# Fitting a nanobody to the end of a helix

How does a binder grip the end of a helix, where greasy side chains, charged groups and exposed backbone lie close together? Each needs a different kind of partner within a small space. Here the site is the C-terminal end of a sequence from the putative replication factor C subunit 4 of Toxoplasma gondii, and the binder is a nanobody. Every structure and binding effect described here is computed, not measured.

Target: MRIWISLSLQVCDNPPPEAVRSMLMECLAGKWREAHDIAAELLRRGYTPMDVVLTTRSVLSRFENECKEHILLEYLKYVGLAHMTMSAGLSTPLQLDKMLANLCRVSLVLPA

Starting nanobody: EVQLVESGGGLVQAGGSLRLSCVASGIDIEISAIAWYRQPPGNERDWVATIYLGEIRYADSVKGRFTVSRDNAKNTLYLQMNSLEPEDTATYYCWDKQSKIWGQGTLVTVSS

This is the structural model for those sequences.
Amino acid sequence: MRIWISLSLQVCDNPPPEAVRSMLMECLAGKWREAHDIAAELLRRGYTPMDVVLTTRSVLSRFENECKEHILLEYLKYVGLAHMTMSAGLSTPLQLDKMLANLCRVSLVLPA
Amino acid sequence: EVQLVESGGGLVQAGGSLRLSCVASGIDIEISAIAWYRQPPGNERDWVATIYLGEIRYADSVKGRFTVSRDNAKNTLYLQMNSLEPEDTATYYCWDKQSKIWGQGTLVTVSS
């Protein structure tokens, strides 16, 4: 049962890693709509775009078995760009959407 | 039903050029992630290039010598191969990443 532990869920700084992992698996499959829907749900729960990006970085550090190195390096590049842009004060859902689109695109254009 | 048919292979001398075609049906190459692969005799298939929307990526071994283009009206993908070397000898395939359908291949032989 969900109880007031809701306040402690709000003070939890990170989105659920499993939800972010699912988002990244959809990106690997080139499924932008599905990845976007997961991210949108995280934002509806009150996580910020920066929260999602930081958790994405953390999840990617353990992603070696899910994709080949050349794809992982591109993912780290685009996640890093989103982090830099958001740190400069542009922490908006649009920057998160741009990140996801780039992740899906590189997954389709590079060999698995 | 997705079908990909390669053509344009043949025997060519080292230093020569050849253009391969991949005619697609059942998909629209303008919005598809289509790749060229090659399989040298006795070896595994190697990635050559991918085109997706406006982006083209090449394997390092063919950069500067091979060029991918497409004709959307003919639903046809091309691989222009210049400065051919004996190491380019292979059966060349096109592959639709989204449907996972392979063409039947066209043989390129580069003689010294």

Numbering is sequential along each chain and follows no antibody scheme. The target site comprises Glu74 and Arg105 to Val109, all in helices, and the tail from Leu110 to Ala112.

The starting binder meets it with Ala33 in CDR1, Trp47 in the framework, Thr50, Tyr52, Glu55 and Arg57 in CDR2, and Lys97 in CDR3. Each round changes the best binder so far, called the template.

## Round 1

What happens on changing Tyr52 to Phe?

Result: Predicted affinity falls sharply, and the template stands. Tyr52 lies against the target's Arg105, Leu108 and Val109, whereas the Phe variant cannot be placed reliably. Only the hydroxyl is removed, which suggests that it matters, although the contacts show no hydrogen bond to explain why.

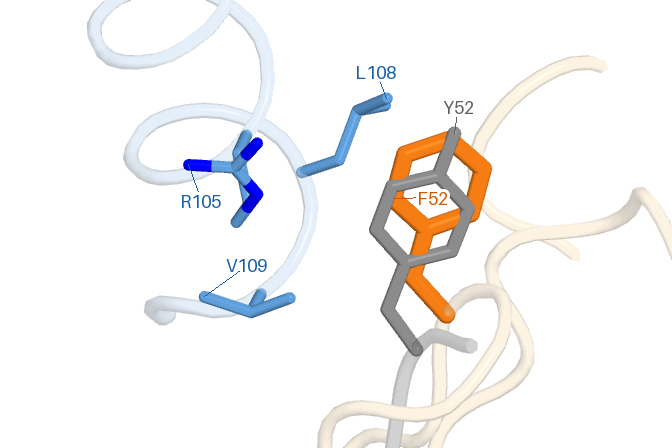
Tyr52 to Phe beside target Arg105, Leu108 and Val109, with the old side chain gray, the new one orange and target residues blue. Throughout, dashed lines are the polar contacts of just the one model drawn; a bond that most other predictions lack is treated as absent in the text.

## Round 2

What comes of changing Gly54 to Asp and Ser99 to Asn together?

Result: Predicted affinity rises, and both changes enter the template. Neither position 54 in CDR2 nor position 99 in CDR3 touches the target consistently, before or after. The binder's Gln98, however, now rests against target Leu108. The benefit may be indirect, and it cannot be assigned to either change alone.

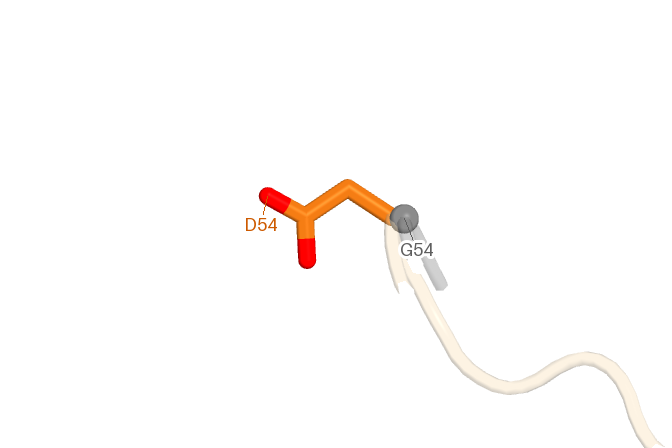
Gly54 to Asp, with no target residue near enough to be drawn.

## Round 3

How does the design respond to changing Thr50 to Met?

Result: A large fall in predicted affinity leaves Thr in place. Thr50 touches target Val109 and hydrogen-bonds to its backbone; with Met, no dependable binding arrangement emerges. Methionine is longer and lacks the hydroxyl, so crowding or the missing bond could be responsible.

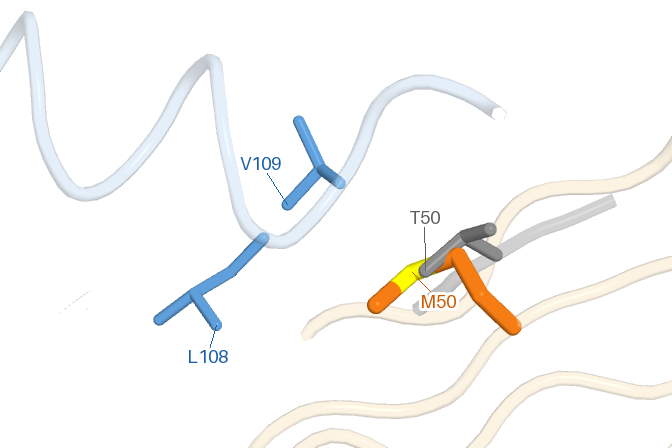
Thr50 to Met near target Leu108 and Val109.

## Round 4

What does changing Glu55 to Asp do?

Result: Predicted affinity rises sharply, and Asp55 is carried forward. Both acids form a salt bridge with target Arg105 and sit against Arg105 and Val109, so the contacts alone do not explain the gain. Asp is one methylene shorter and may hold its charge in place with less loss of flexibility.

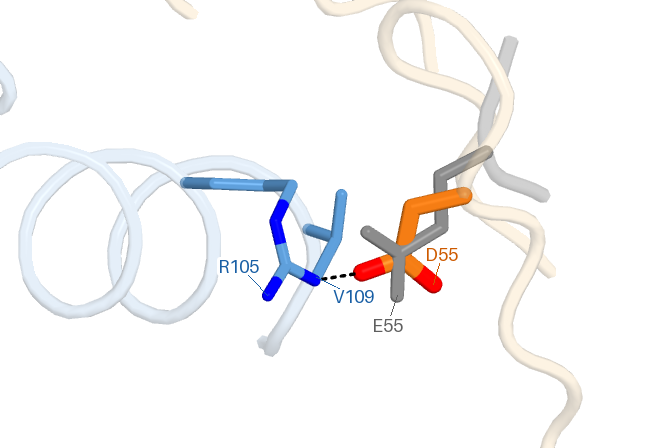
Glu55 to Asp beside target Arg105 and Val109.

## Round 5

What follows from changing Ala33 to Asp and Tyr52 to Ser?

Result: Predicted affinity falls steeply, and neither change is kept. In the template, Ala33 and Tyr52 both meet target Leu108, with the ring also covering Arg105 and Val109. The variant has no convincing placement. A charge beside leucine and the loss of the ring could each be costly, but this round cannot separate them.

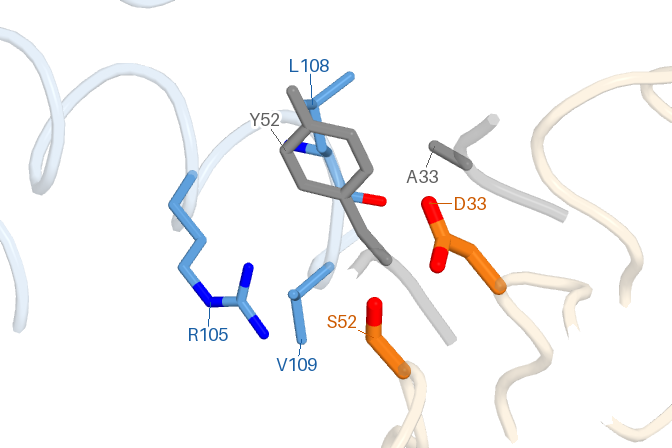
Ala33 to Asp and Tyr52 to Ser, with target Arg105, Leu108 and Val109.

## Round 6

How does the design fare on changing Thr50 to Leu and Arg57 to Pro?

Result: The pair brings a large fall in predicted affinity and is dropped. The template's Thr50 bonds to the backbone of target Val109, while Arg57 lies along Val109 and Leu110. The variant's position on the target is uncertain. Leucine may crowd the interface, and proline may distort the binder's backbone.

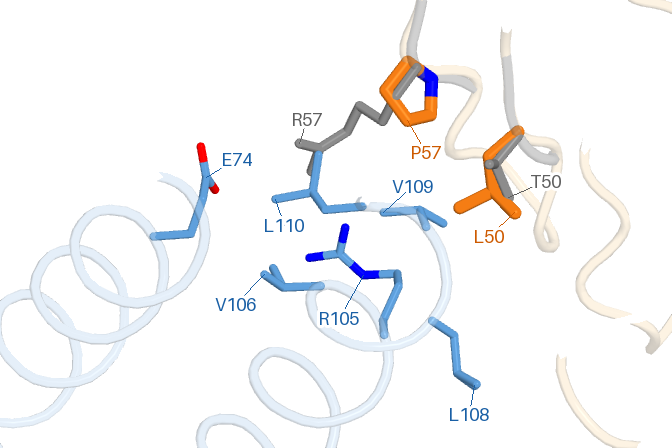
Thr50 to Leu and Arg57 to Pro, overlaid on the template's pose, near target residues including Glu74, Arg105, Val109 and Leu110.

## Round 7

What is the effect of changing Asp55 to Tyr?

Result: Predicted affinity falls a long way, so Asp55 stays. The acid pairs with target Arg105, and no trustworthy complex is predicted with Tyr in its place. Losing the negative charge is a likely cause, though the ring's bulk could contribute.

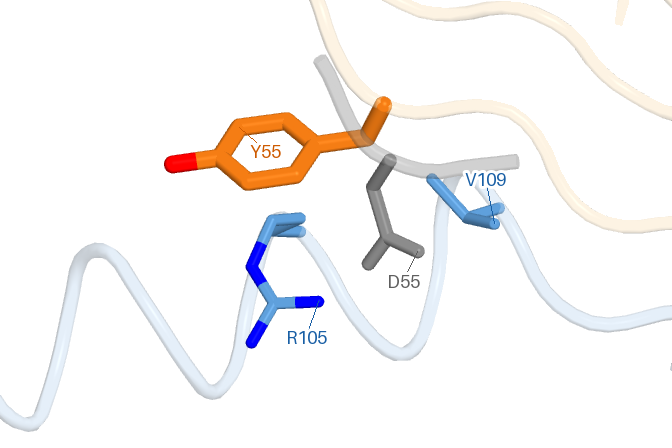
Asp55 to Tyr next to target Arg105 and Val109.

## Round 8

What happens on changing Tyr52 to Gly?

Result: The fall in predicted affinity is large, and the template keeps Tyr. Glycine has no side chain to cover target Arg105, Leu108 and Val109, and the variant finds no clear seat. It may also loosen CDR2, which carries much of the interface.

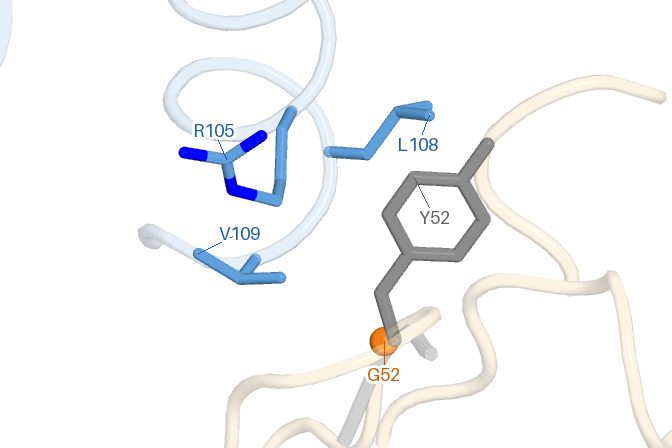
Tyr52 to Gly facing target Arg105, Leu108 and Val109.

## Round 9

What does changing Tyr52 to Trp do?

Result: Predicted affinity falls sharply, and the change is discarded. Tyrosine's fit against target Arg105, Leu108 and Val109 gives way to an uncertain binding mode. Since Phe and Gly also lose, this position seems to need tyrosine's particular shape and polar tip, beyond simply an aromatic ring.

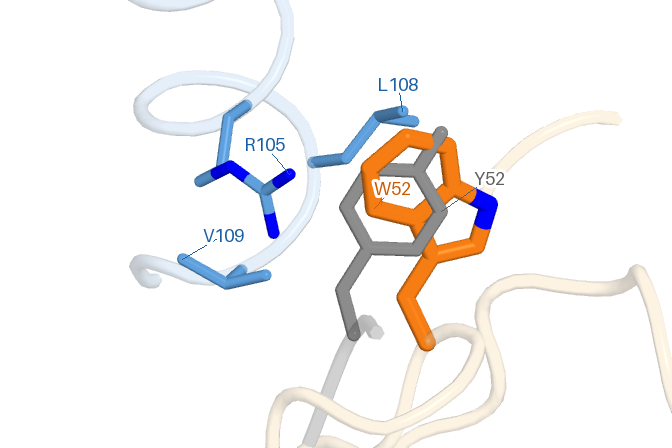
Tyr52 to Trp beside target Arg105, Leu108 and Val109.

## Round 10

How does the design respond to changing Lys97 to His?

Result: Predicted affinity falls far below the template's, so Lys97 remains. Both residues touch target Leu108, but His loses lysine's hydrogen bonds to the backbone of Ser107 and Leu110. Carbonyl oxygens are typically exposed where a helix ends, and a long side chain with a positive tip probably serves them better than a short, mostly neutral ring.

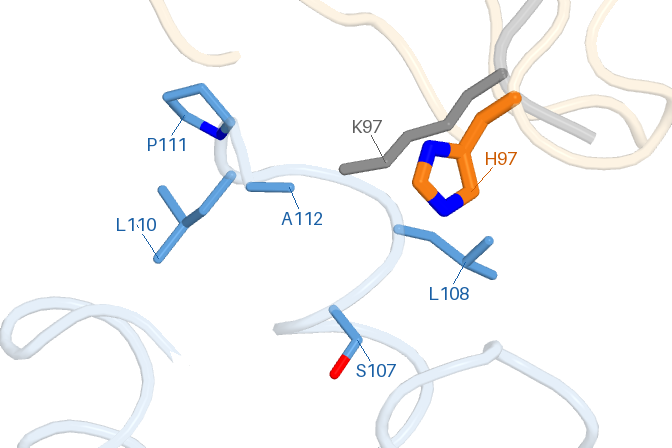
Lys97 to His with target Ser107, Leu108, Leu110, Pro111 and Ala112.

## Round 11

What comes of changing Asp55 to Asn?

Result: There is a steep fall in predicted affinity, and Asp is retained. Asn is nearly the same size but cannot form the salt bridge with target Arg105, and the variant has no reliable placement. Together with the Tyr variant, this points to charge as the main requirement.

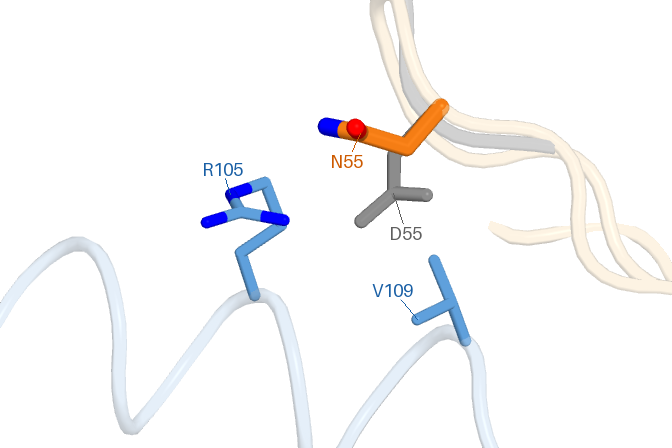
Asp55 to Asn, overlaid on the template's pose, beside target Arg105 and Val109.

## Round 12

What is the effect of changing Ala33 to Val?

Result: Predicted affinity falls, and Ala33 stays. Either side chain contacts target Leu108. With Val, however, the binder's Lys97 gives up its hydrogen bond to the backbone of target Leu110 and bonds to that of Leu108. The extra bulk may nudge the interface into a less favorable fit.

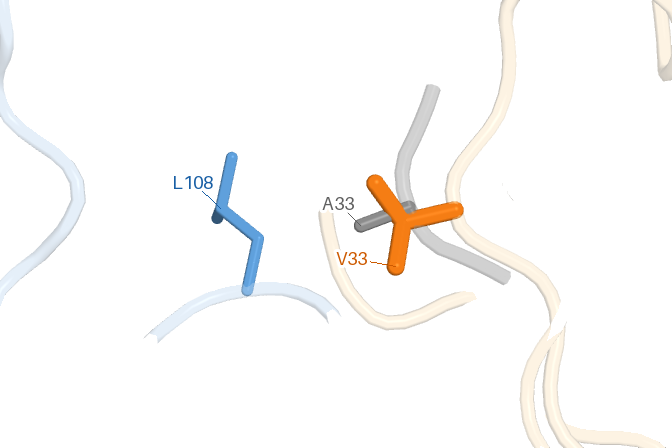
Ala33 to Val next to target Leu108.

## Round 13

What follows from changing Thr50 to Gly?

Result: Predicted affinity rises, and Gly50 joins the template. The hydrogen bond to the backbone of target Val109 disappears, and Gly only grazes that residue, so direct contacts do not explain the gain. Extra room may let neighboring side chains settle better. That reading makes bulk the likelier problem with Met in round 3.

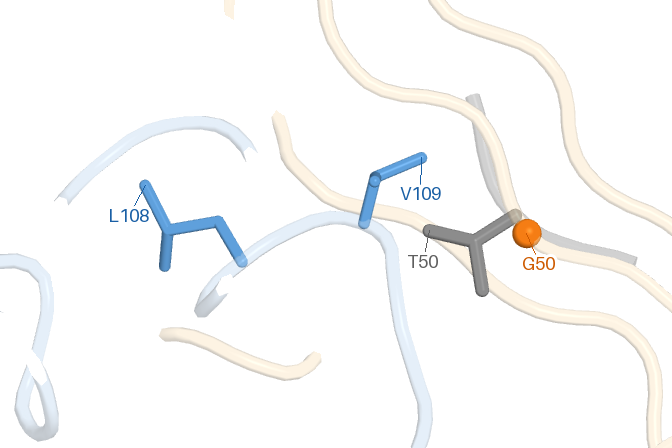
Thr50 to Gly near target Leu108 and Val109.

## Round 14

What happens on changing Arg57 to Tyr?

Result: Predicted affinity falls heavily, leaving the template as it is. Here Arg57 forms a salt bridge with target Glu74 and lies against Val109 and Leu110, despite the nearby positive charge of target Arg105. Tyr yields no well-defined complex. Arginine's combination of reach, flexibility and charge is probably hard for a ring to replace.

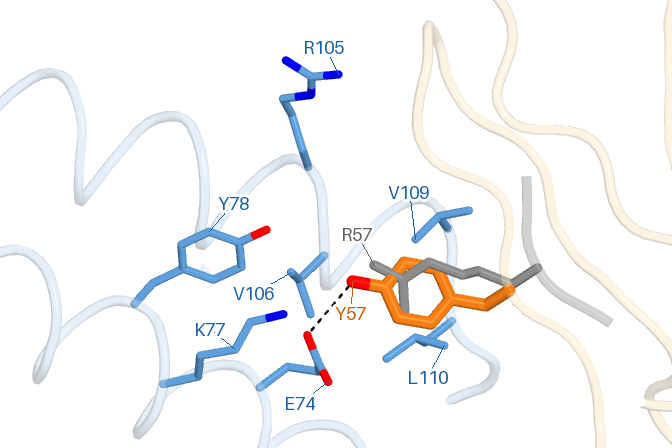
Arg57 to Tyr among target residues including Glu74, Arg105, Val109 and Leu110.

## Round 15

How does the design fare on changing Lys97 to Thr and Gln98 to Glu?

Result: A sharp fall in predicted affinity rules out the pair. Thr97 still touches target Leu108 but lacks the hydrogen bonds to the backbone of Ser107 and Leu110. Glu98 hardly reaches Leu108, and the binder shifts on the target. The lost bonds echo round 10, though either change could contribute.

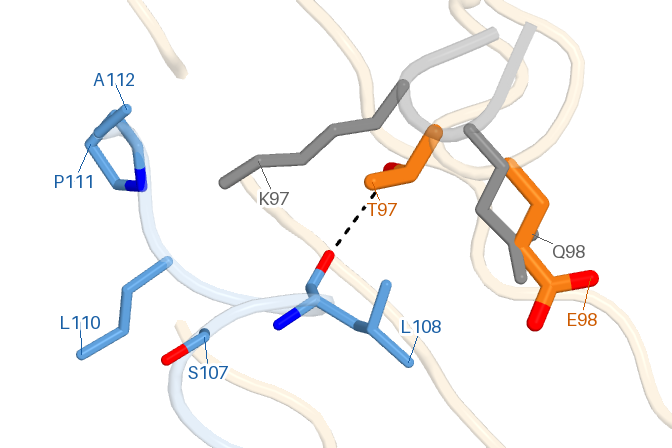
Lys97 to Thr and Gln98 to Glu with target Ser107, Leu108, Leu110, Pro111 and Ala112.

## Round 16

What does changing Ala33 to Val do now that the template carries Gly50?

Result: Once again predicted affinity falls, and Ala is kept. Val33 maintains contact with target Leu108, and the binder's Lys97 gains a hydrogen bond to that residue's backbone, but Asp55 loses touch with target Val109. In both templates, the larger side chain appears to disturb contacts elsewhere.

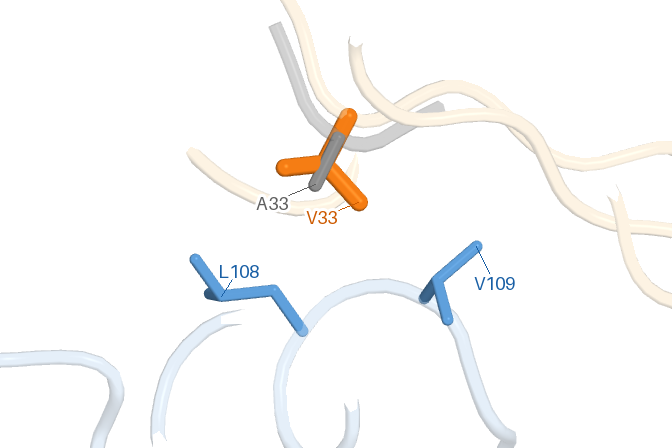
Ala33 to Val beside target Leu108 and Val109.

## The final design and what the target wants

The best design comes from round 13 and carries Thr50 to Gly, Gly54 to Asp, Glu55 to Asp and Ser99 to Asn. Its predicted affinity is far above that of the start, and its interface is modelled with confidence.

Final nanobody: EVQLVESGGGLVQAGGSLRLSCVASGIDIEISAIAWYRQPPGNERDWVAGIYLDDIRYADSVKGRFTVSRDNAKNTLYLQMNSLEPEDTATYYCWDKQNKIWGQGTLVTVSS

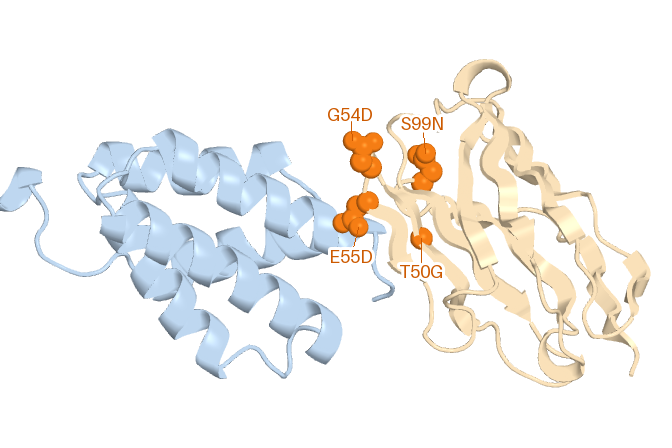
The final complex, with the target pale blue, the binder pale orange and side chains that differ from the start as orange spheres.

The predictions favor a binder that covers the target's Leu108 and Val109 and places charged partners around them. Tyr52 supplies the central ring. Position 55 needs an acid facing target Arg105, preferably Asp. Arg57 lies along target Val109 and Leu110 and can reach Glu74, while Lys97 bonds to the backbone where the helix ends. Trp47 rests on target Pro111 and Gln98 on Leu108, though neither is tested alone. Asp54 and Asn99 are favored as a pair, without lasting contacts of their own.

Small residues do best at binder positions 33 and 50, with Ala and Gly respectively preferred among those tried. The predictions argue against adding bulk there, neutralizing position 55, replacing the long basic side chains at 57 and 97, or exchanging Tyr52 even for another aromatic residue.